Client: My target is PtsN, the PTS IIA-like nitrogen regulatory protein of Gammaproteobacteria: MNLLSCLNPERTLVCAQVSSKKRAFEILSETLSSSCQSLSEQQVLDSLFNRERLGSTALGKGIAIPHGRCNGCDKAVCAILMLEEGVDYDAPDKQPVDILFAVLVPEKAHDEHLKTLSSIANLLKSDSFCRQLRNAYNNQALYDIVVAGLKKTEQVE

My starting design is a 63-residue minibinder: NKKKEILKFFGYSEEEFKNTKFPPKTLALAIFVFMGIEDEKEKKELYEKIKKMTAEEALKYLQ

Predicted structure:
């Protein structure tokens, strides 16, 4: 599995004007669906909310991994949304979320699903990595930071 | 209950998870990350157990 293949610069967004979890999910759905021609934005949004409805995808410390399984992609697609101010997200530590690392995987790609989510969660445990993400001044800087982080993991090598 | 936490995060029912074939390295990574296992000796010992398990056996182990 190659996490670098799930990203591109157009799906790494620094956004100043997001004030709710719902709006963040709408932006993520638009971003993710742009990479899957057979998926509408609404289908992606439904997939993310279907998972979120089971319980928050927040990990604490301002980090969430919104995710869903959806027919219409042939491999995992990722998007990153950095918020200027955190939004209420029902996090286990009750902190607002300002880092959203979203993942959409094909419905039947179970190995890819577990591996991708686990790898991303592991990367986001690094306080120094998250600090770099929070200091990204534009979308390209955000992308470069994430690529560097992924290259340092064993999955990239 | 760690079983419930893992199933909820990944969005699997217990039945769906049990009927899925995961490579042992994939299953181990998920367990290490979401159970907060960082000690390399503990990881190595647990991995030796996990690589002999089906997904169903791993769920029973986590109960």

How does it sit on the target?

Consultant: Every structure and outcome here is computed, not measured. At the end of the binder's first helix, F9 lies against target L59, I65, H67 and L117, and F10 against L114 and L117. The backbone from binder K8 to G11 hydrogen-bonds to target R51, H67, H113 and R69.

Binder Y12, T20 and F22 gather around target H110, while binder E16 forms a salt bridge with target R69. The third helix lays T26, L29, A30 and V33 along the target's helical stretch from D111 to K125.

Client: What does F9V do in the first helix?

Consultant: It is strongly disfavored by the calculation. Valine keeps the backbone hydrogen bonds to target R51 and H67, but of the residues that surrounded the ring, it rests only against I65. It is probably too short to fill this largely hydrophobic pocket. The starting design remains the running best.

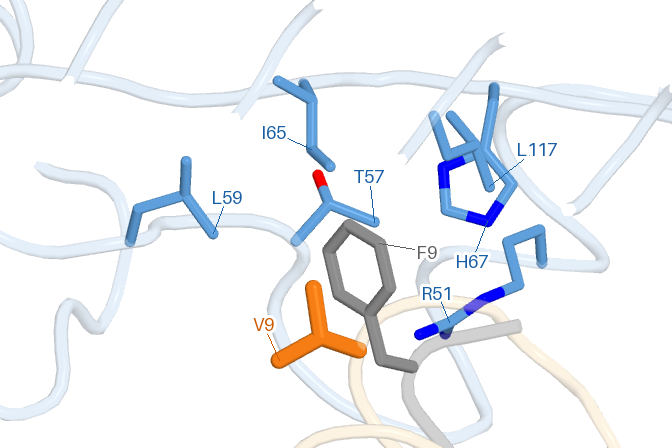
F9V, with the old side chain in gray, the new one in orange, and target residues including L59, I65, H67 and L117 in blue. These views use one predicted model apiece and draw its polar contacts as dashes; the text goes by what most predictions agree on, which may be fewer bonds.

Client: And K3V, earlier in that helix?

Consultant: This substitution is predicted to be helpful, and the variant becomes the running best. Neither lysine nor valine makes a lasting contact with the target here, so the contacts do not explain the gain. K3V is carried forward.

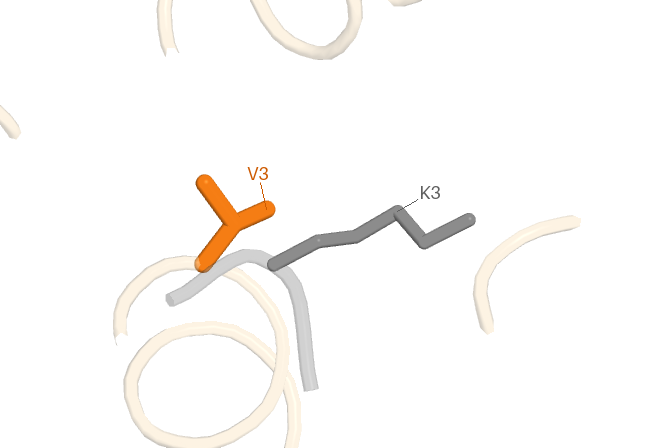
K3V, with no target residue near enough to be drawn.

Client: What about K8R, also in the first helix?

Consultant: It is predicted to be harmless, but brings no gain, so K8 stays. Like lysine, arginine leans on target L54 and hydrogen-bonds to R51 through its backbone. One long, positive side chain seems to stand in for the other.

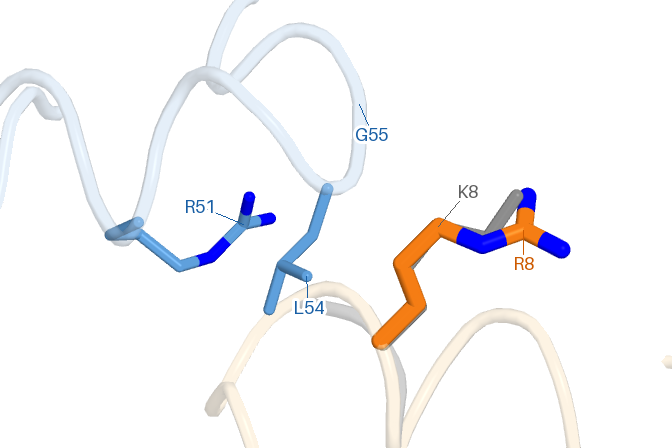
K8R beside target R51, L54 and G55.

Client: And reversing that charge with K8E?

Consultant: The calculation is indifferent, and the running best is unchanged. Glutamate gives up the contact with target L54 but keeps the backbone bond to R51. Together with K8R, this suggests that the main chain matters more here than the charge.

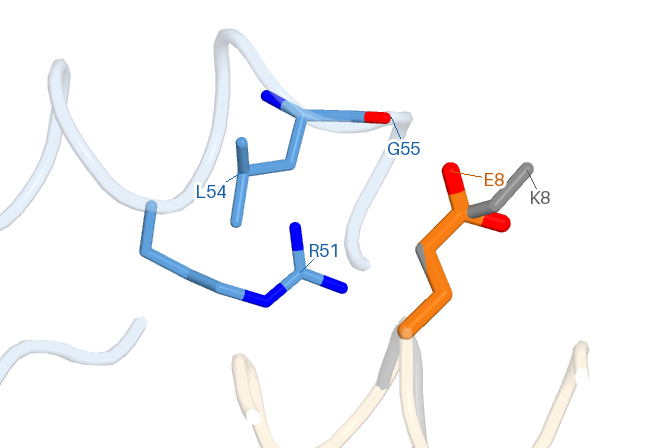
K8E beside target R51, L54 and G55.

Client: How does V33H fare in the third helix?

Consultant: It is predicted to be very harmful. In the running best, valine nestles against target S118, A121 and N122, with a backbone hydrogen bond to K125. With histidine, the binder cannot be placed reliably, so there are no new contacts to interpret. A larger, polar ring may fit poorly where the helices meet.

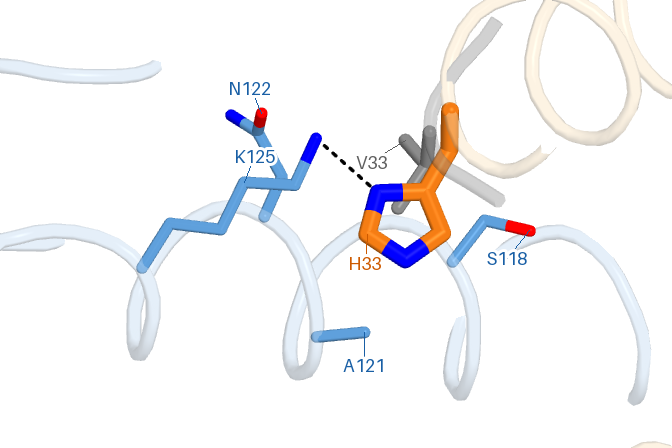
V33H with target S118, A121, N122 and K125.

Client: What about T26W, earlier in the same helix?

Consultant: The calculation disfavors it. Tryptophan still touches target D111, L114 and K115, but loses threonine's hydrogen bond to D111. Binder Y12 and A30 also come away from target L114, and binder V33 from target S118. The bulky ring plausibly disturbs its neighbors' fit as well as removing a useful hydroxyl.

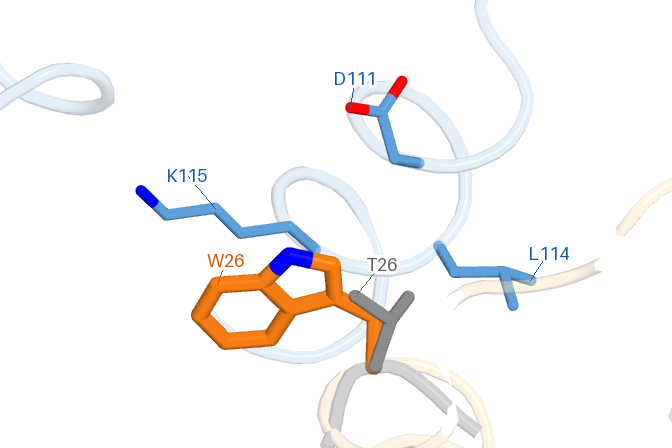
T26W with target D111, L114 and K115.

Client: And L29V, a turn further along?

Consultant: It is predicted to be harmful. Leucine rests on target S118, whereas valine only grazes it, and binder V33 loses S118 too. A new contact between binder F9 and target T57 does not make up the difference. Shorter reach is a likely cause, and valine is also generally less suited to a helix.

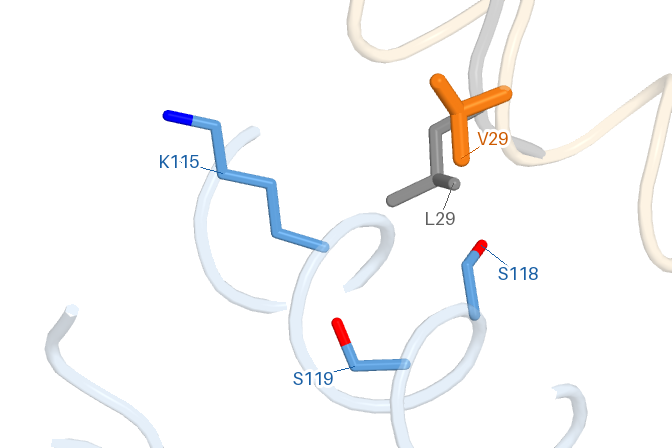
L29V near target K115, S118 and S119.

Client: What happens with Y12L, in the loop after the first helix?

Consultant: That variant is disfavored. Tyrosine lies against target R69, H110, H113 and L114 and hydrogen-bonds to H110. Leucine touches just H110 and H113, without the bond, and binder F9 loses target L117. The site appears to suit a broad ring with a polar tip better than a plain hydrophobic group.

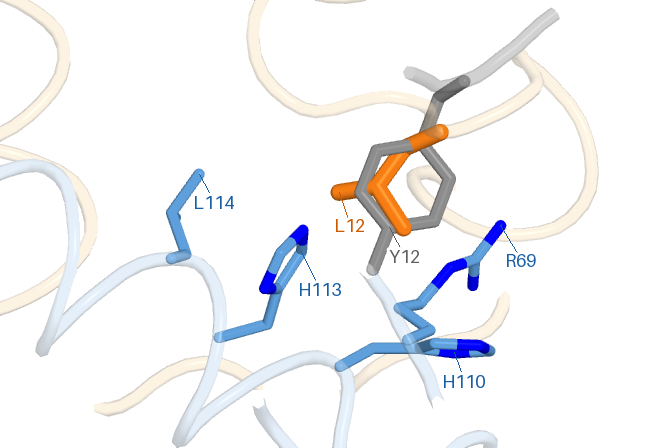
Y12L among target R69, H110, H113 and L114.

Client: F10Y adds a hydroxyl at the end of the first helix. What is the result?

Consultant: It is heavily disfavored by the calculation. Phenylalanine sits against target H113, L114 and L117, with a backbone hydrogen bond to H113. The tyrosine variant has no dependable predicted arrangement on the target. One possible reason is that the hydroxyl finds neither room nor a hydrogen-bond partner beside those leucines.

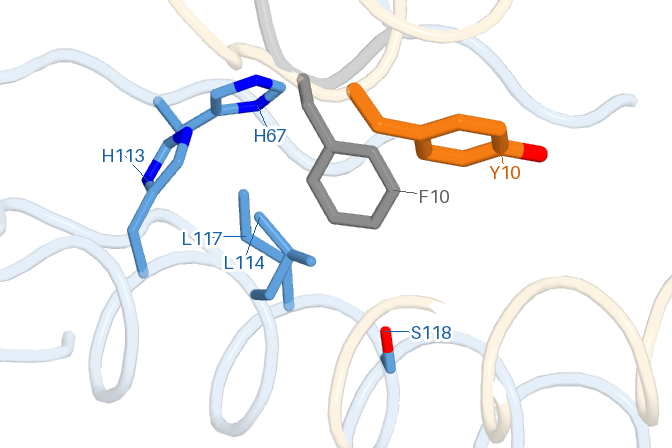
F10Y, laid onto the earlier design's pose, with target H67, H113, L114, L117 and S118.

Client: What about E16F in the second helix?

Consultant: This one is predicted to be very harmful. Glutamate's salt bridge to target R69 disappears, and phenylalanine settles against target H110, which binder T20 no longer touches. An aromatic contact seems a poor trade for the charge pair.

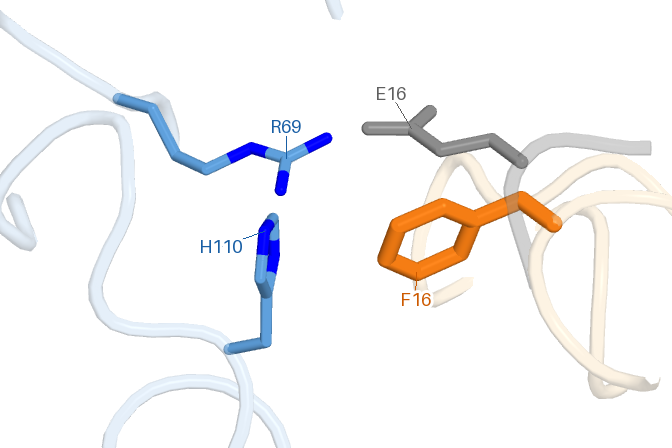
E16F with target R69 and H110.

Client: And V33K, back in the third helix?

Consultant: The calculation strongly disfavors it. As with histidine, valine's fit against target S118, A121 and N122 gives way to a complex too uncertain to read. A positive charge near target K125 could contribute, but size and polarity would account for both substitutions.

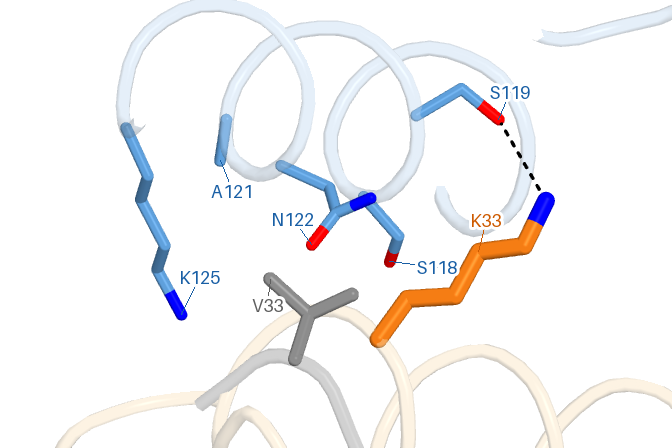
V33K near target S118, A121, N122 and K125.

Client: How does the loop substitution Y12I do?

Consultant: It is predicted to be very harmful. Of tyrosine's target partners, isoleucine retains only L114. Binder E16 picks up a hydrogen bond to target H110, but binder K8 loses target R51 and L54, and binder F9 loses L117. Branching close to the backbone may unsettle the adjoining helix, which could explain why it fares worse than leucine.

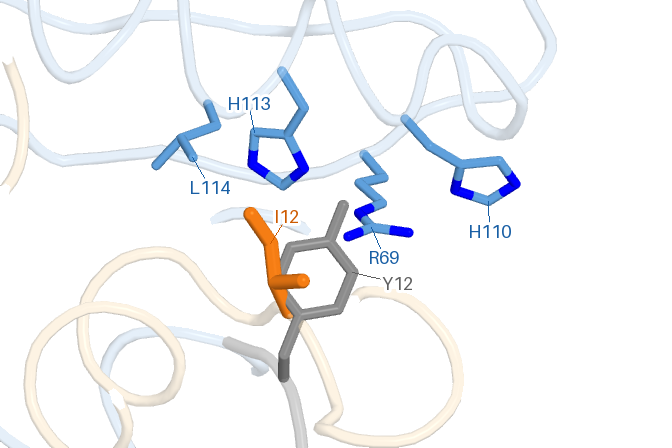
Y12I among target R69, H110, H113 and L114.

Client: What about P23K, in the loop before the third helix?

Consultant: It is favored by the calculation, and joins K3V in the running best. Proline simply rests against target D111. Lysine keeps that contact and adds a backbone hydrogen bond to it. Proline has no backbone NH to donate, so the gain may come from freeing that group more than from lysine's charge. The variant comes out ahead even though binder F10 loses its packing against target H113, and binder V33 against S118.

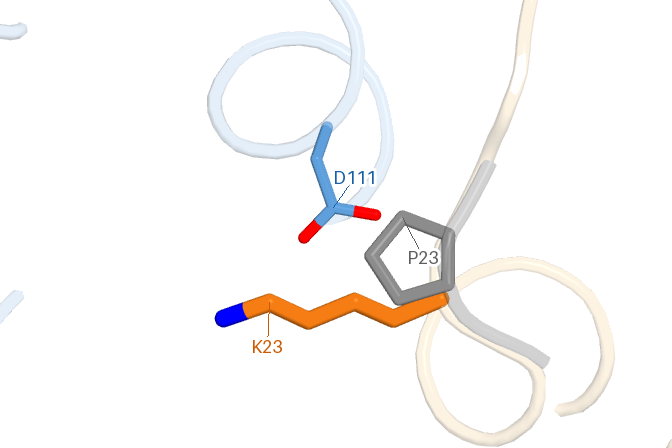
P23K beside target D111.

Client: On that background, what does V33Y do?

Consultant: It is strongly disfavored. Tyrosine touches target A121, N122 and K125, but the backbone hydrogen bond to K125 is gone. Neighboring binder F34, which lies against target S118 and A121 in the running best, loses both. The large ring probably props this part of the helix away from the target.

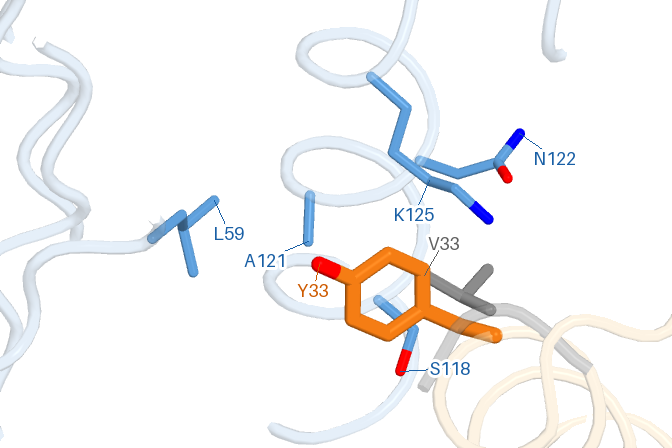
V33Y with target L59, S118, A121, N122 and K125.

Client: And F22H, in the loop before that helix?

Consultant: The prediction is that it is very harmful. Phenylalanine spans target H110 and L114. Histidine keeps L114 and hydrogen-bonds to D111, but leaves H110. Binder Y12 shifts its hydrogen bond to the backbone of H110, and binder F10 loses its backbone bond to target H113. A nonpolar ring seems to hold this cluster together in a way the new polar bond cannot.

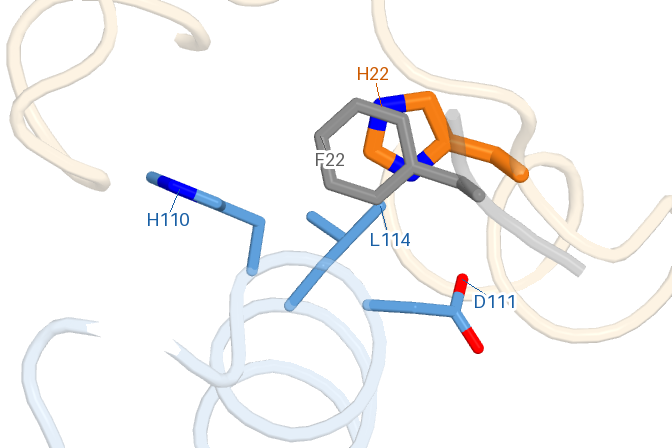
F22H with target H110, D111 and L114.

Client: What does F9D do in the first helix?

Consultant: The calculation heavily disfavors it. The ring's contacts with target T57, L59, I65, H67 and L117 vanish, along with the backbone bond to R51, leaving only the backbone bond to H67. Like valine, aspartate probably underfills the pocket, and it also brings a charge that is costly to bury.

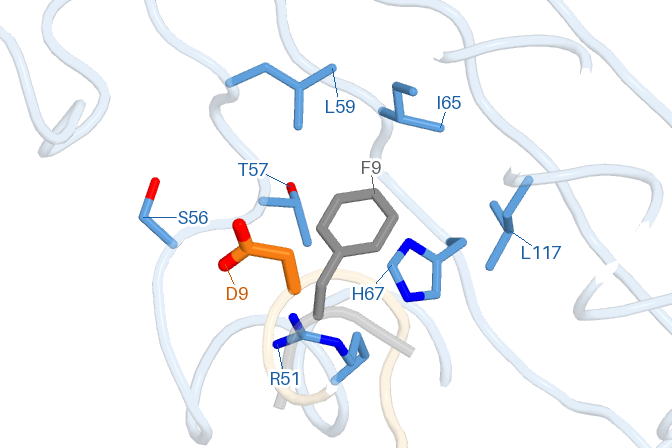
F9D with target residues including R51, T57, L59, I65, H67 and L117.

Client: What about a smaller side chain in the third helix, V33A?

Consultant: It is predicted to be harmful. Alanine preserves the backbone bond to target K125 and touches S118, but loses A121 and N122. The setback is smaller than with histidine, lysine or tyrosine, which suggests a snug site that tolerates underfilling better than crowding.

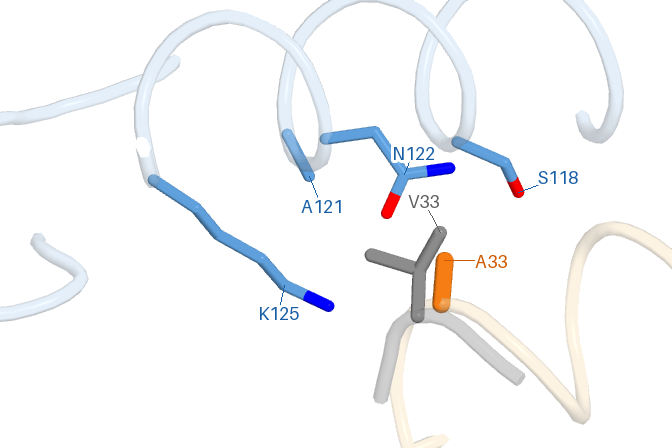
V33A with target S118, A121, N122 and K125.

Client: And L29V, now that P23K is present?

Consultant: It is again disfavored, so L29 stays. Valine scarcely reaches target S118, where leucine makes steady contact, and a new contact between binder F34 and target L117 does not compensate. The same outcome on both backgrounds supports the idea that reach matters here.

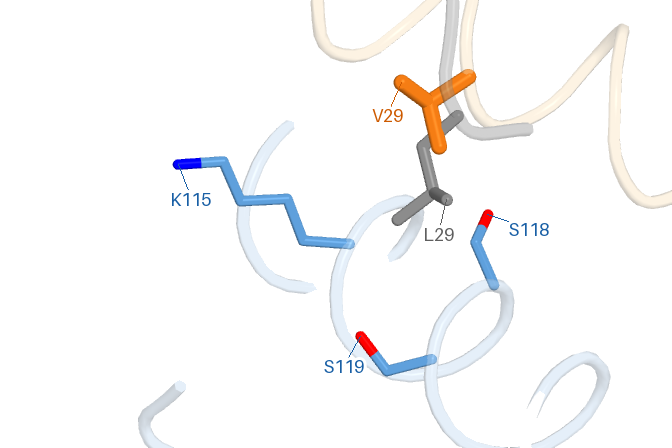
L29V on the P23K background, near target K115, S118 and S119.

Client: Which design is best overall?

Consultant: The one carrying K3V and P23K. It is strongly favored over the start by the calculation, and its interface is predicted with confidence. Its sequence is: NKVKEILKFFGYSEEEFKNTKFKPKTLALAIFVFMGIEDEKEKKELYEKIKKMTAEEALKYLQ

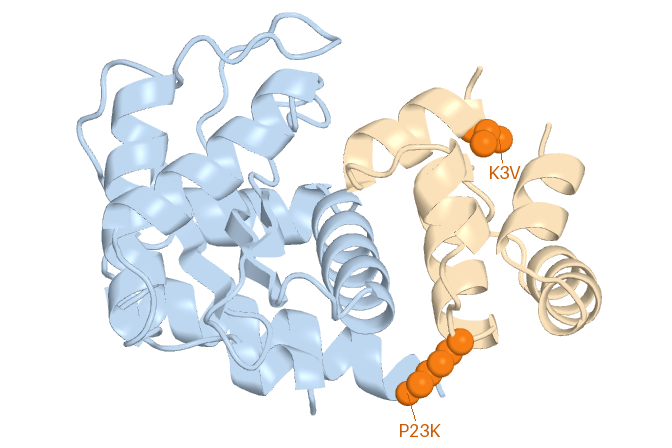
The whole final complex, with the target in pale blue, the binder in pale orange, and the K3V and P23K side chains as orange spheres.

Client: So what does this target want from a binder?

Consultant: The predictions favor an aromatic core: binder F9 in the pocket around target L59, I65 and L117, binder F10 against L114 and L117, and binder F22 across H110 and L114. Around it, they favor specific polar partners, with binder Y12 bonding to target H110, E16 pairing with target R69, and both T26 and the backbone of K23 bonding to target D111.

Along the binder's third helix, they favor leucine's reach at 29 and a compact, nonpolar valine at 33. Binder position 8 accepts either charge, and valine is preferred to lysine at 3 for reasons the contacts do not reveal. The predictions argue against shrinking the core rings or making the phenylalanines more polar, giving up the salt bridge, and putting bulky side chains at binder positions 26 and 33.